A surface that mixes oily side chains with charged ones poses a double problem for a binder: nonpolar groups gain from being buried, while charges give up their water only at a cost. The target here, a DUF1934 domain-containing protein from Streptococcus, presents such a surface, with hydrophobic and acidic residues spread over its strands and loops. Every structure and binding outcome below comes from computation, and none from experiment.

The target sequence is: MKIEITNEISSDGQLEKIKEVRDCQVYEKGDFSYLLYYNDENEKVIIKSNQSQMMMTRFSKPKTIMTFIAGQPQSFVIPTPLGLQQFQIDTHDYDFNLDDRTITLNYCLLQADGKETFATYRLEIKWYSDEQ

The starting binder, a helical miniprotein of 93 residues, is: NEEEAERRSRRAIRNVIRLLSLLLAVHGGRLTDRMVRNLISVLEREAEKMEPKAREVAYEMVDELKEYLRTGESDLKEIFKKFIAKLVAVLNE

Predicted complex (target, then binder):
């Protein structure tokens, strides 16, 4: 299986696009789909998703956990030498389509008080078989 | 005055540490060249608010990021980790 991740990043009127294609493993458990791959920095990434939410775990040091629930801002906590830094992930337009093997969403990364946007992201995740 | 200059310097240092930590957590080493150039601009602006010792560290980071852009051979994650540590050390003196 292959996973293709397209990330469009908008900040200060500038638009950046990052695309990543990796080998992945896919399995289903309960009402969740799990995508497991290694990114181009050789860190394990697990994407756990269903119809209502996505949780992306990147096994960096320290580990990064981002949770995306449309209409429900989620806390995003980063350990730093200055202590824990809190942000919010505010997710919009979440779409999970298992038949098409796609996940799409828009999110904003905000300060903890929700008043300032650091960046806006459009994330598109697609997985497919390249065998035959 | 010196107290105000010191507070402004410490705030700028903390802002840079927070930004680098956020970029590392969200993007790791996966930044486009334009994103790195934008980071350089932010660092230069924040460095001008810093007292000389901190400013020197900030411009050292700028130089390493420019070398990364020129060669593509440096490890951005290691640059971020190195300069977070250096800026914390300056903040704690």
């Amino acid at each position: 299986m292959k996973i293709e991740i397209t990330n469009e990043i908008s900040s200060d009127g500038q638009l950046e696009k990052i695309k990543e294609v990796r080998d992945c493993q896919v399995y289903e458990k309960g009402d969740f789909s799990y995508l497991l791959y290694y990114n181009d920095e050789n860190e394990k990434v697990i994407i756990k998703s269903n119809q209502s939410q996505m949780m992306m775990t990147r096994f960096s040091k320290p580990k990064t956990i981002m949770t995306f629930i449309a209409g429900q801002p989620q806390s995003f906590v980063i350990p730093t030498p200055l202590g824990l830094q809190q942000f919010q992930i505010d997710t919009h337009d979440y779409d999970f389509n298992l038949d098409d093997r796609t996940i799409t969403l828009n999110y904003c990364l905000l300060q903890a008080d929700g008043k300032e946007t650091f960046a806006t992201y459009r994330l598109e995740i697609k997985w497919y078989s390249d065998e035959q | 005055n010196e107290e105000e200059a010191e507070r402004r310097s410490r705030r700028a240092i903390r802002n840079v540490i927070r930004l680098l930590s956020l970029l590392l957590a969200v993007h790791g080493g996966r930044l486009t060249d334009r994103m790195v150039r934008n980071l350089i601009s932010v660092l230069e602006r924040e460095a001008e608010k810093m007292e000389p010792k901190a400013r020197e560290v900030a411009y050292e980071m700028v130089d390493e990021l420019k070398e990364y852009l020129r060669t593509g051979e440096s490890d951005l994650k290691e640059i971020f980790k190195k300069f977070i540590a250096k800026l914390v050390a300056v903040l704690n003196e």

Each mutant is made from, and compared with, the best design so far, called the parent.

With glycine 29 to glutamate, predicted binding weakens. Gly29, in the loop after the binder's first helix, makes a backbone hydrogen bond to target Glu41. Glutamate loses that bond and sets one negative charge beside another, and the salt bridges from binder Arg30 to target Glu41 and binder Lys77 to target Glu43 also disappear. Repulsion is a likely cause, and the parent stays.

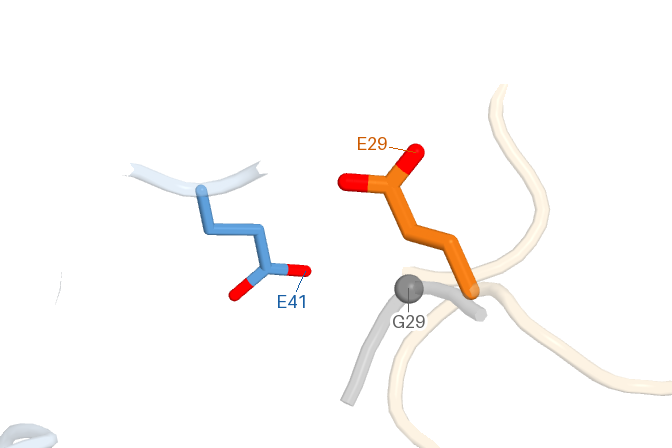
Glycine 29 to glutamate beside target Glu41, with the old residue in gray, the new in orange and the target in blue. The close-ups each come from a single predicted structure, whose polar contacts are dashed; some don't hold up in repeat predictions, and the text doesn't count them.

Grafting threonine 32 to glutamate onto the parent greatly loosens its modelled grip. This loop threonine hydrogen bonds to target Glu16 and rests against target Ile18. The mutant cannot be placed reliably on the target, plausibly because an acid now replaces the partner of an acid.

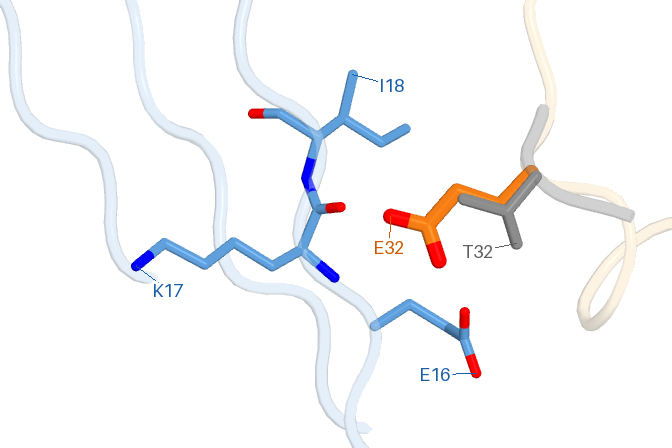
Threonine 32 to glutamate, laid onto the parent's pose, with target Glu16, Lys17 and Ile18.

Relative to the parent, alanine 54 to glycine with valine 88 to methionine strengthens the predicted association. Position 54, in helix 3, has no lasting target contact in either form. In helix 4, Val88 touches target Pro81, while the longer methionine also reaches target Leu82. Fuller cover of this nonpolar loop may explain the gain, although neither mutation is tested alone. Both are carried into the new parent.

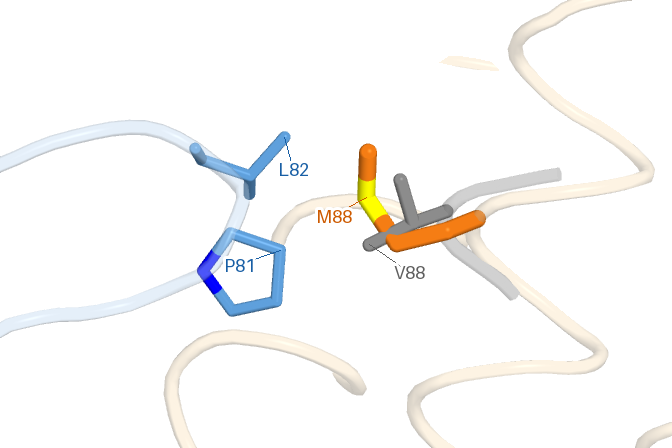
Valine 88 to methionine, with target Pro81 and Leu82.

With alanine 25 to glycine, computed binding holds about steady. This helix 1 position gives up its contact with target Ile78 but keeps its backbone hydrogen bonds to target Arg58 and Thr64. The methyl group seems to add little, but a tie does not replace the parent.

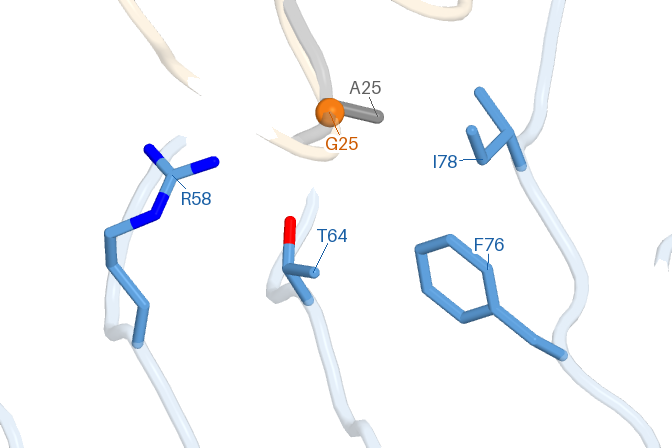
Alanine 25 to glycine, with target Arg58, Thr64, Phe76 and Ile78.

Introducing arginine 30 to alanine and arginine 34 to aspartate sharply loosens the predicted grip. In this parent, loop residue Arg30 forms a salt bridge with target Asp40, while Arg34 in helix 2 pairs with target Glu16 and hydrogen bonds to target Gln14. No dependable bound arrangement emerges for the mutant. Removing positive charges and adding a negative one probably suits this acidic surface poorly, though the effects cannot be separated here.

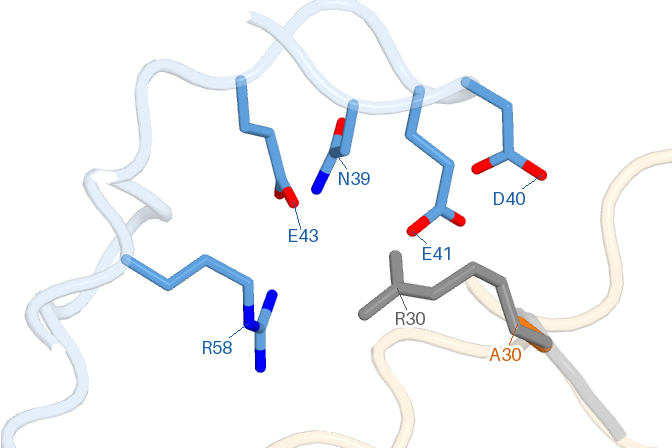
Arginine 30 to alanine, laid onto the parent's pose, with target Asp40, Glu41, Glu43 and Arg58.

Relative to the parent, serine 21 to glutamate scarcely alters the modelled association. Ser21 in helix 1 lies against target Thr80, and glutamate keeps that contact while reaching target Pro81. An acid appears tolerable beside these uncharged residues, but serine stays.

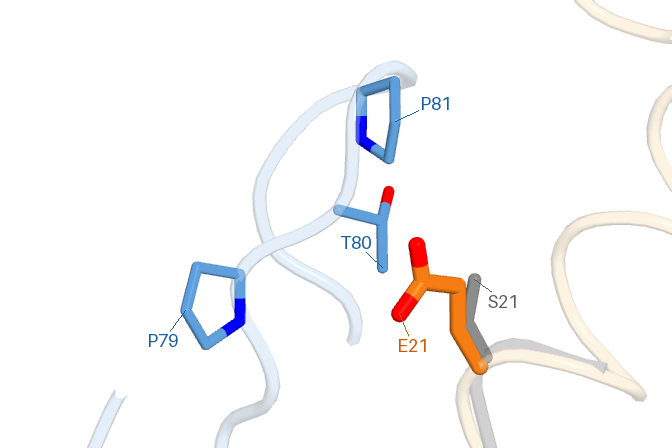
Serine 21 to glutamate, with target Pro79, Thr80 and Pro81.

With lysine 77 to arginine, predicted binding improves. Lys77 in helix 4 already forms salt bridges with target Glu41 and Glu43. Arginine keeps them and adds a hydrogen bond to the Glu41 backbone, probably because its broad guanidinium group can donate in several directions. Binder Arg30 also gains a salt bridge with target Glu20 and contact with Glu41, although binder Asp75 now lies near the like charge of Glu41. This mutant becomes the parent.

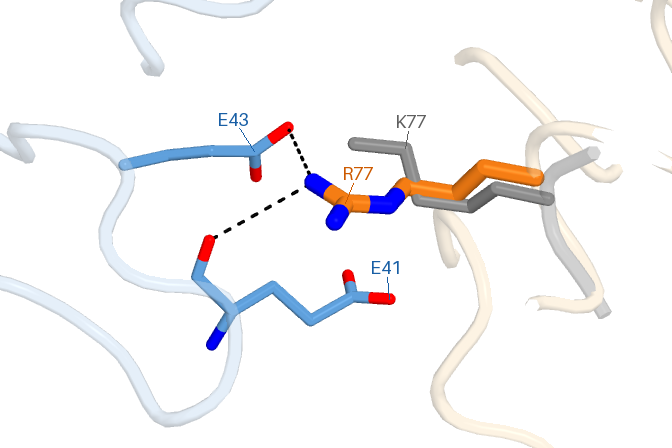
Lysine 77 to arginine, with target Glu41 and Glu43.

Grafting arginine 30 to asparagine and arginine 34 to glycine onto the parent loosens its computed grip. Asn30 loses the salt bridges to target Glu20 and Glu41 and only grazes target Ile18. Gly34 trades a salt bridge with target Glu16 for a backbone hydrogen bond. On this evidence alone, either loss could be responsible.

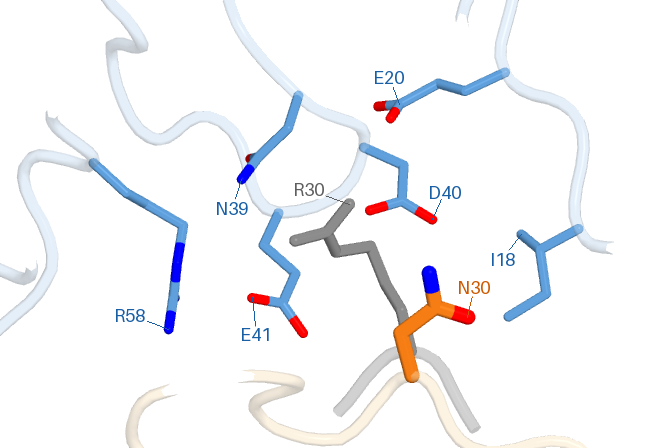
Arginine 30 to asparagine, with target Ile18, Glu20 and Glu41.

Relative to the parent, asparagine 1 to serine with arginine 34 to glycine leaves the predicted association much the same. The binder's first residue makes no persistent target contact before or after, and Gly34 hardly reaches target Glu16. The salt bridge lost there therefore looks dispensable. Neither mutation is kept.

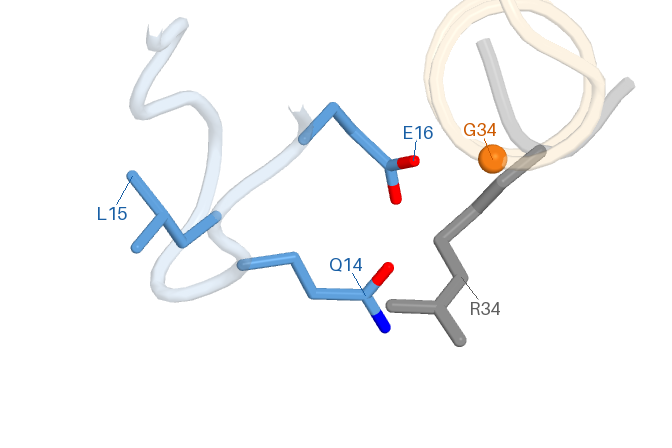
Arginine 34 to glycine, with target Gln14, Leu15 and Glu16.

With arginine 34 to glycine alone, modelled binding again holds steady. The salt bridge to target Glu16 goes, as does a hydrogen bond from binder Asn38 to target Gln14. A salt bridge may barely repay the cost of taking its charges out of water, so its presence in a structure does not establish its worth.

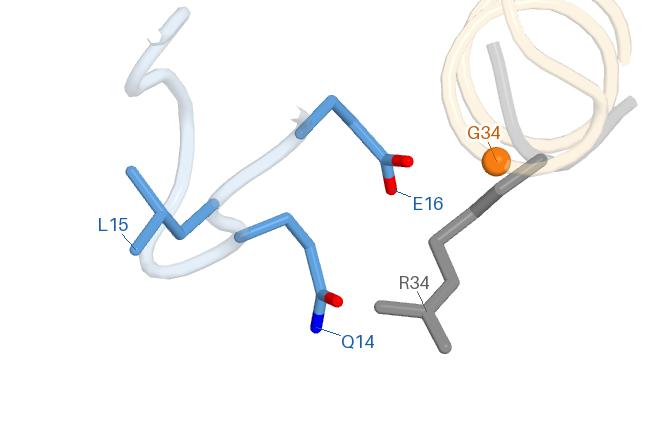
Arginine 34 to glycine as a single mutation, with target Gln14, Leu15 and Glu16.

Adding arginine 18 to methionine and glycine 29 to leucine greatly loosens the expected grip. In helix 1, Met18 keeps contact with target Gln85 and exchanges target Leu82 for Phe87. Leu29 loses the backbone bond to target Glu41, and neighbouring Arg30 loses its salt bridge to target Glu20. The binder's loop may need a conformation that glycine adopts most easily, though Met18 could share the blame.

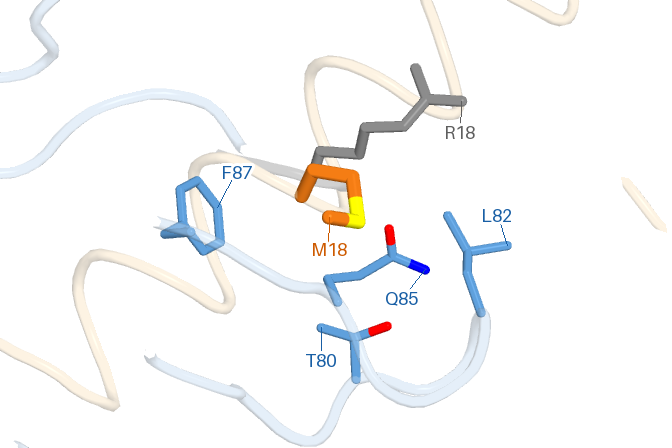
Arginine 18 to methionine, with target Thr80, Leu82, Gln85 and Phe87.

Relative to the parent, arginine 30 to asparagine alone weakens the predicted association. The short, neutral amide settles on target Ile18 instead of pairing with target Glu20 and Glu41, and binder Gly29 loses its backbone bond. Since Arg34 can be removed at little cost, position 30 probably accounts for the decline when Asn30 and Gly34 are combined.

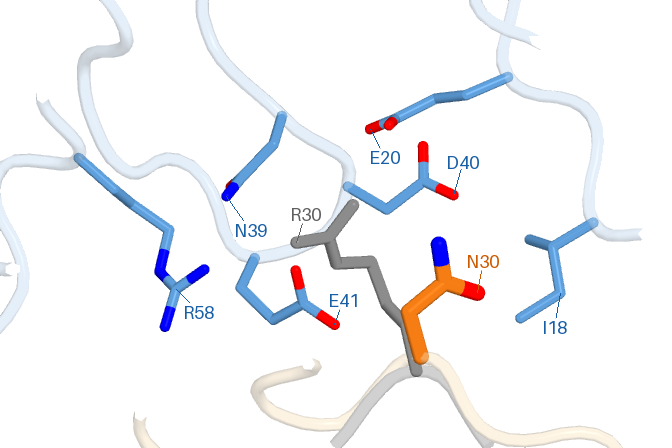
Arginine 30 to asparagine as a single mutation, with target Ile18, Glu20 and Glu41.

With isoleucine 84 to methionine, computed binding is essentially unchanged. Either side chain rests on target Pro81 from helix 4, which suggests that this nonpolar contact accepts more than one shape. Isoleucine is retained.

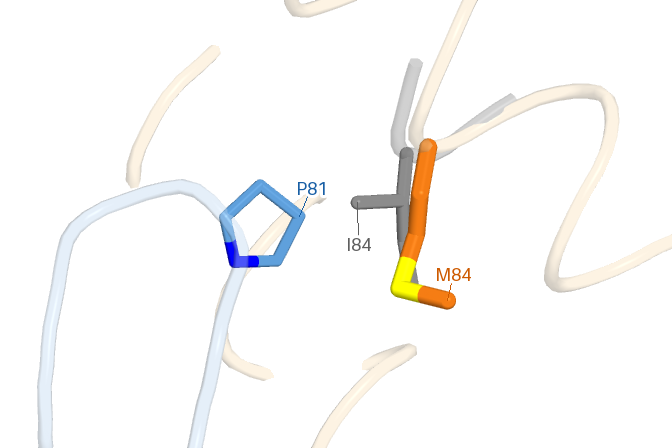
Isoleucine 84 to methionine, with target Pro81.

Grafting isoleucine 17 to threonine and alanine 25 to tyrosine onto the parent severely loosens its predicted grip. Both lie in helix 1, where Thr17 still touches target Leu82. Tyr25 gains a hydrogen bond to the backbone of target Pro79 but loses its own backbone bond to target Thr64, and binder His27 loses its hydrogen bond to target Tyr121. The large ring may displace the end of the helix, although its effect is not isolated.

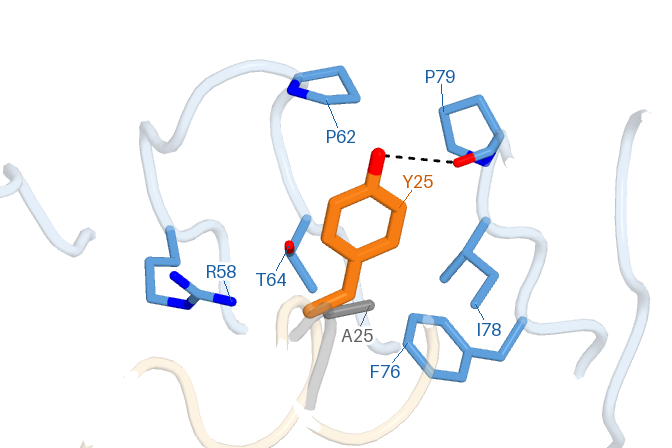
Alanine 25 to tyrosine, with target Arg58, Thr64, Ile78 and Pro79.

Relative to the present parent, glycine 29 to glutamate greatly weakens the modelled association. Glu29 again forfeits the backbone bond and lies against the like charge of target Glu41, while binder Arg30 no longer packs there. The same mutation thus does harm in two backgrounds, consistent with repulsion, a distorted loop or both.

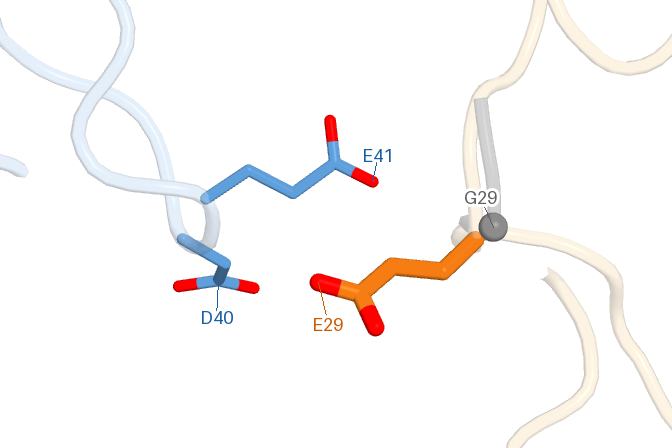
Glycine 29 to glutamate, with target Asp40 and Glu41.

With leucine 24 to phenylalanine and valine 26 to alanine, predicted binding falls steeply. Near the end of helix 1, Phe24 loses the backbone hydrogen bond to target Arg58. Val26 had nestled against target Phe76 and Tyr121, whereas alanine makes only glancing contacts. Extra bulk at one position and a gap at the other may unseat the helix, but their shares are unknown.

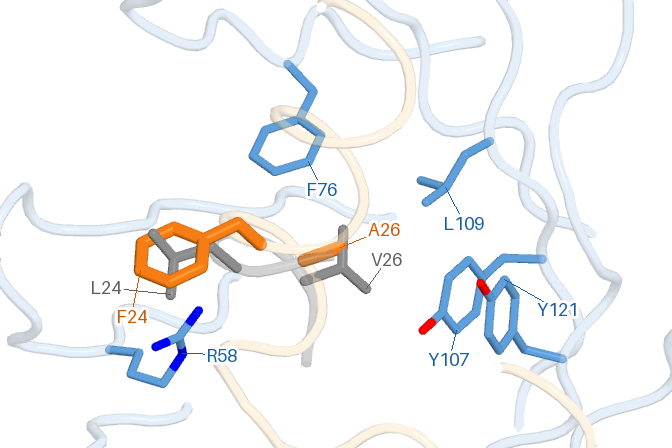
Leucine 24 to phenylalanine and valine 26 to alanine, with target Arg58, Phe76, Leu109 and Tyr121.

Introducing arginine 30 to asparagine and alanine 58 to valine into the parent loosens its computed grip. Asn30 once more exchanges the salt bridges to target Glu20 and Glu41 for contact with target Ile18. Binder position 58, in helix 3, has no stable contact with the target either way, and valine offers no evident rescue.

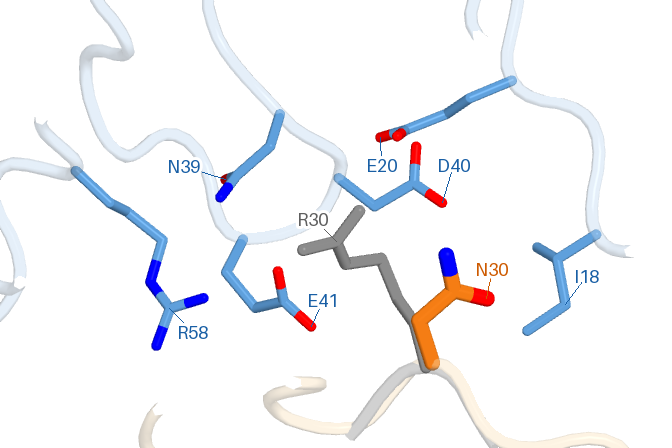
Arginine 30 to asparagine, with target Ile18, Glu20, Asp40 and Glu41.

Relative to the parent, serine 21 to leucine greatly weakens the predicted association. Leucine touches more of the target, adding Ile78 and Gln85 to Thr80, but binder Arg14 and Ile17 both lose their hold on target Leu82. Since glutamate is tolerated here, length alone is an unlikely cause. The branched leucine may instead wedge helix 1 away from the target's loop.

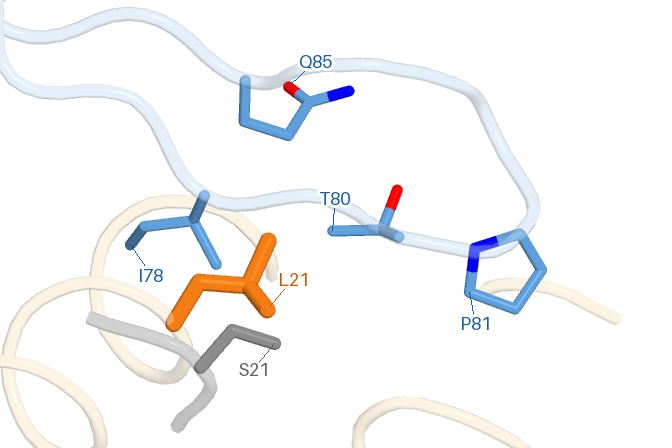
Serine 21 to leucine, with target Ile78, Thr80, Pro81 and Gln85.

With leucine 22 to threonine and valine 26 to glutamine, modelled binding weakens. Leu22 in helix 1 sits among target Ile78, Phe87, Leu109 and Phe118, and the shorter threonine no longer reaches Leu109. Gln26 gains a hydrogen bond to target Tyr107 but leaves target Phe76. The new bond apparently fails to pay for placing polar groups in a hydrophobic patch, though neither mutation is tested separately.

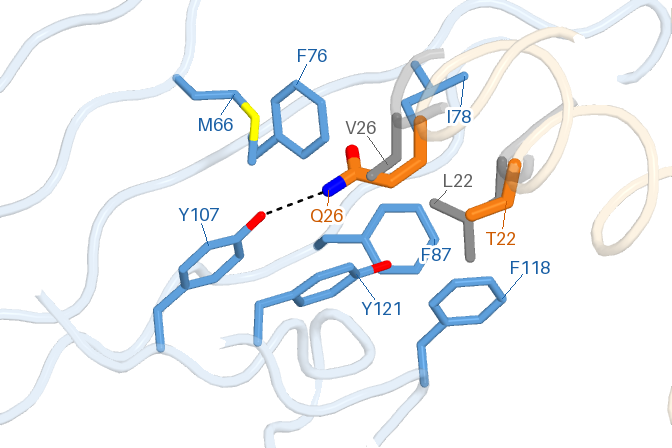
Leucine 22 to threonine and valine 26 to glutamine, with target Phe76, Ile78, Phe87, Tyr107, Phe118 and Tyr121.

The best design overall carries alanine 54 to glycine, lysine 77 to arginine and valine 88 to methionine. It is predicted to bind better than the starting design, and its interface is modelled with confidence.

Its sequence is: NEEEAERRSRRAIRNVIRLLSLLLAVHGGRLTDRMVRNLISVLEREAEKMEPKGREVAYEMVDELKEYLRTGESDLREIFKKFIAKLMAVLNE

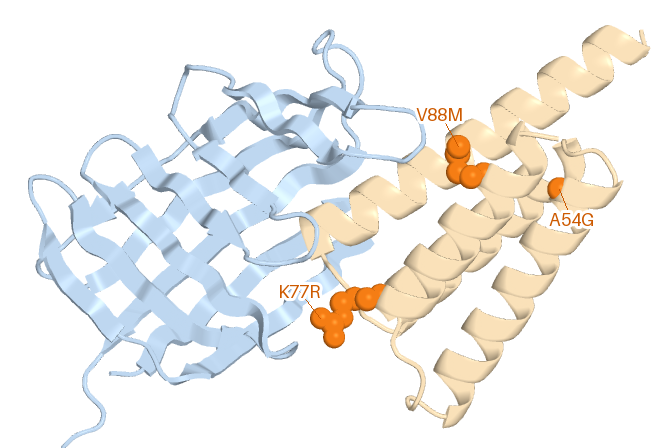
The final complex, with the target in pale blue, the binder in pale orange and the side chains that differ from the start as orange spheres.

Against this target, the predictions favor a closely fitted nonpolar face on helix 1. Binder Leu22 and Val26 cover the hydrophobic strands, His27 meets target Tyr121, and the backbone at positions 24 and 25 bonds to target Arg58. Position 25 appears best kept small, and position 21 accepts serine or glutamate but not leucine. The target's Pro81 and Leu82 are covered by binder Ile17, Ile84 and Met88, with the caution that the gain from Met88 is seen only alongside Gly54.

On the acidic part of the site, the predictions favor arginine at binder positions 30 and 77, glycine at 29 and threonine at 32, while the arginine at 34 is optional. They argue against glutamate at 29 or 32 and against a short neutral residue at 30. Less certainly, because the evidence comes from paired mutations, they also argue against aromatic bulk at 24 or 25 and smaller or polar replacements at 22 and 26.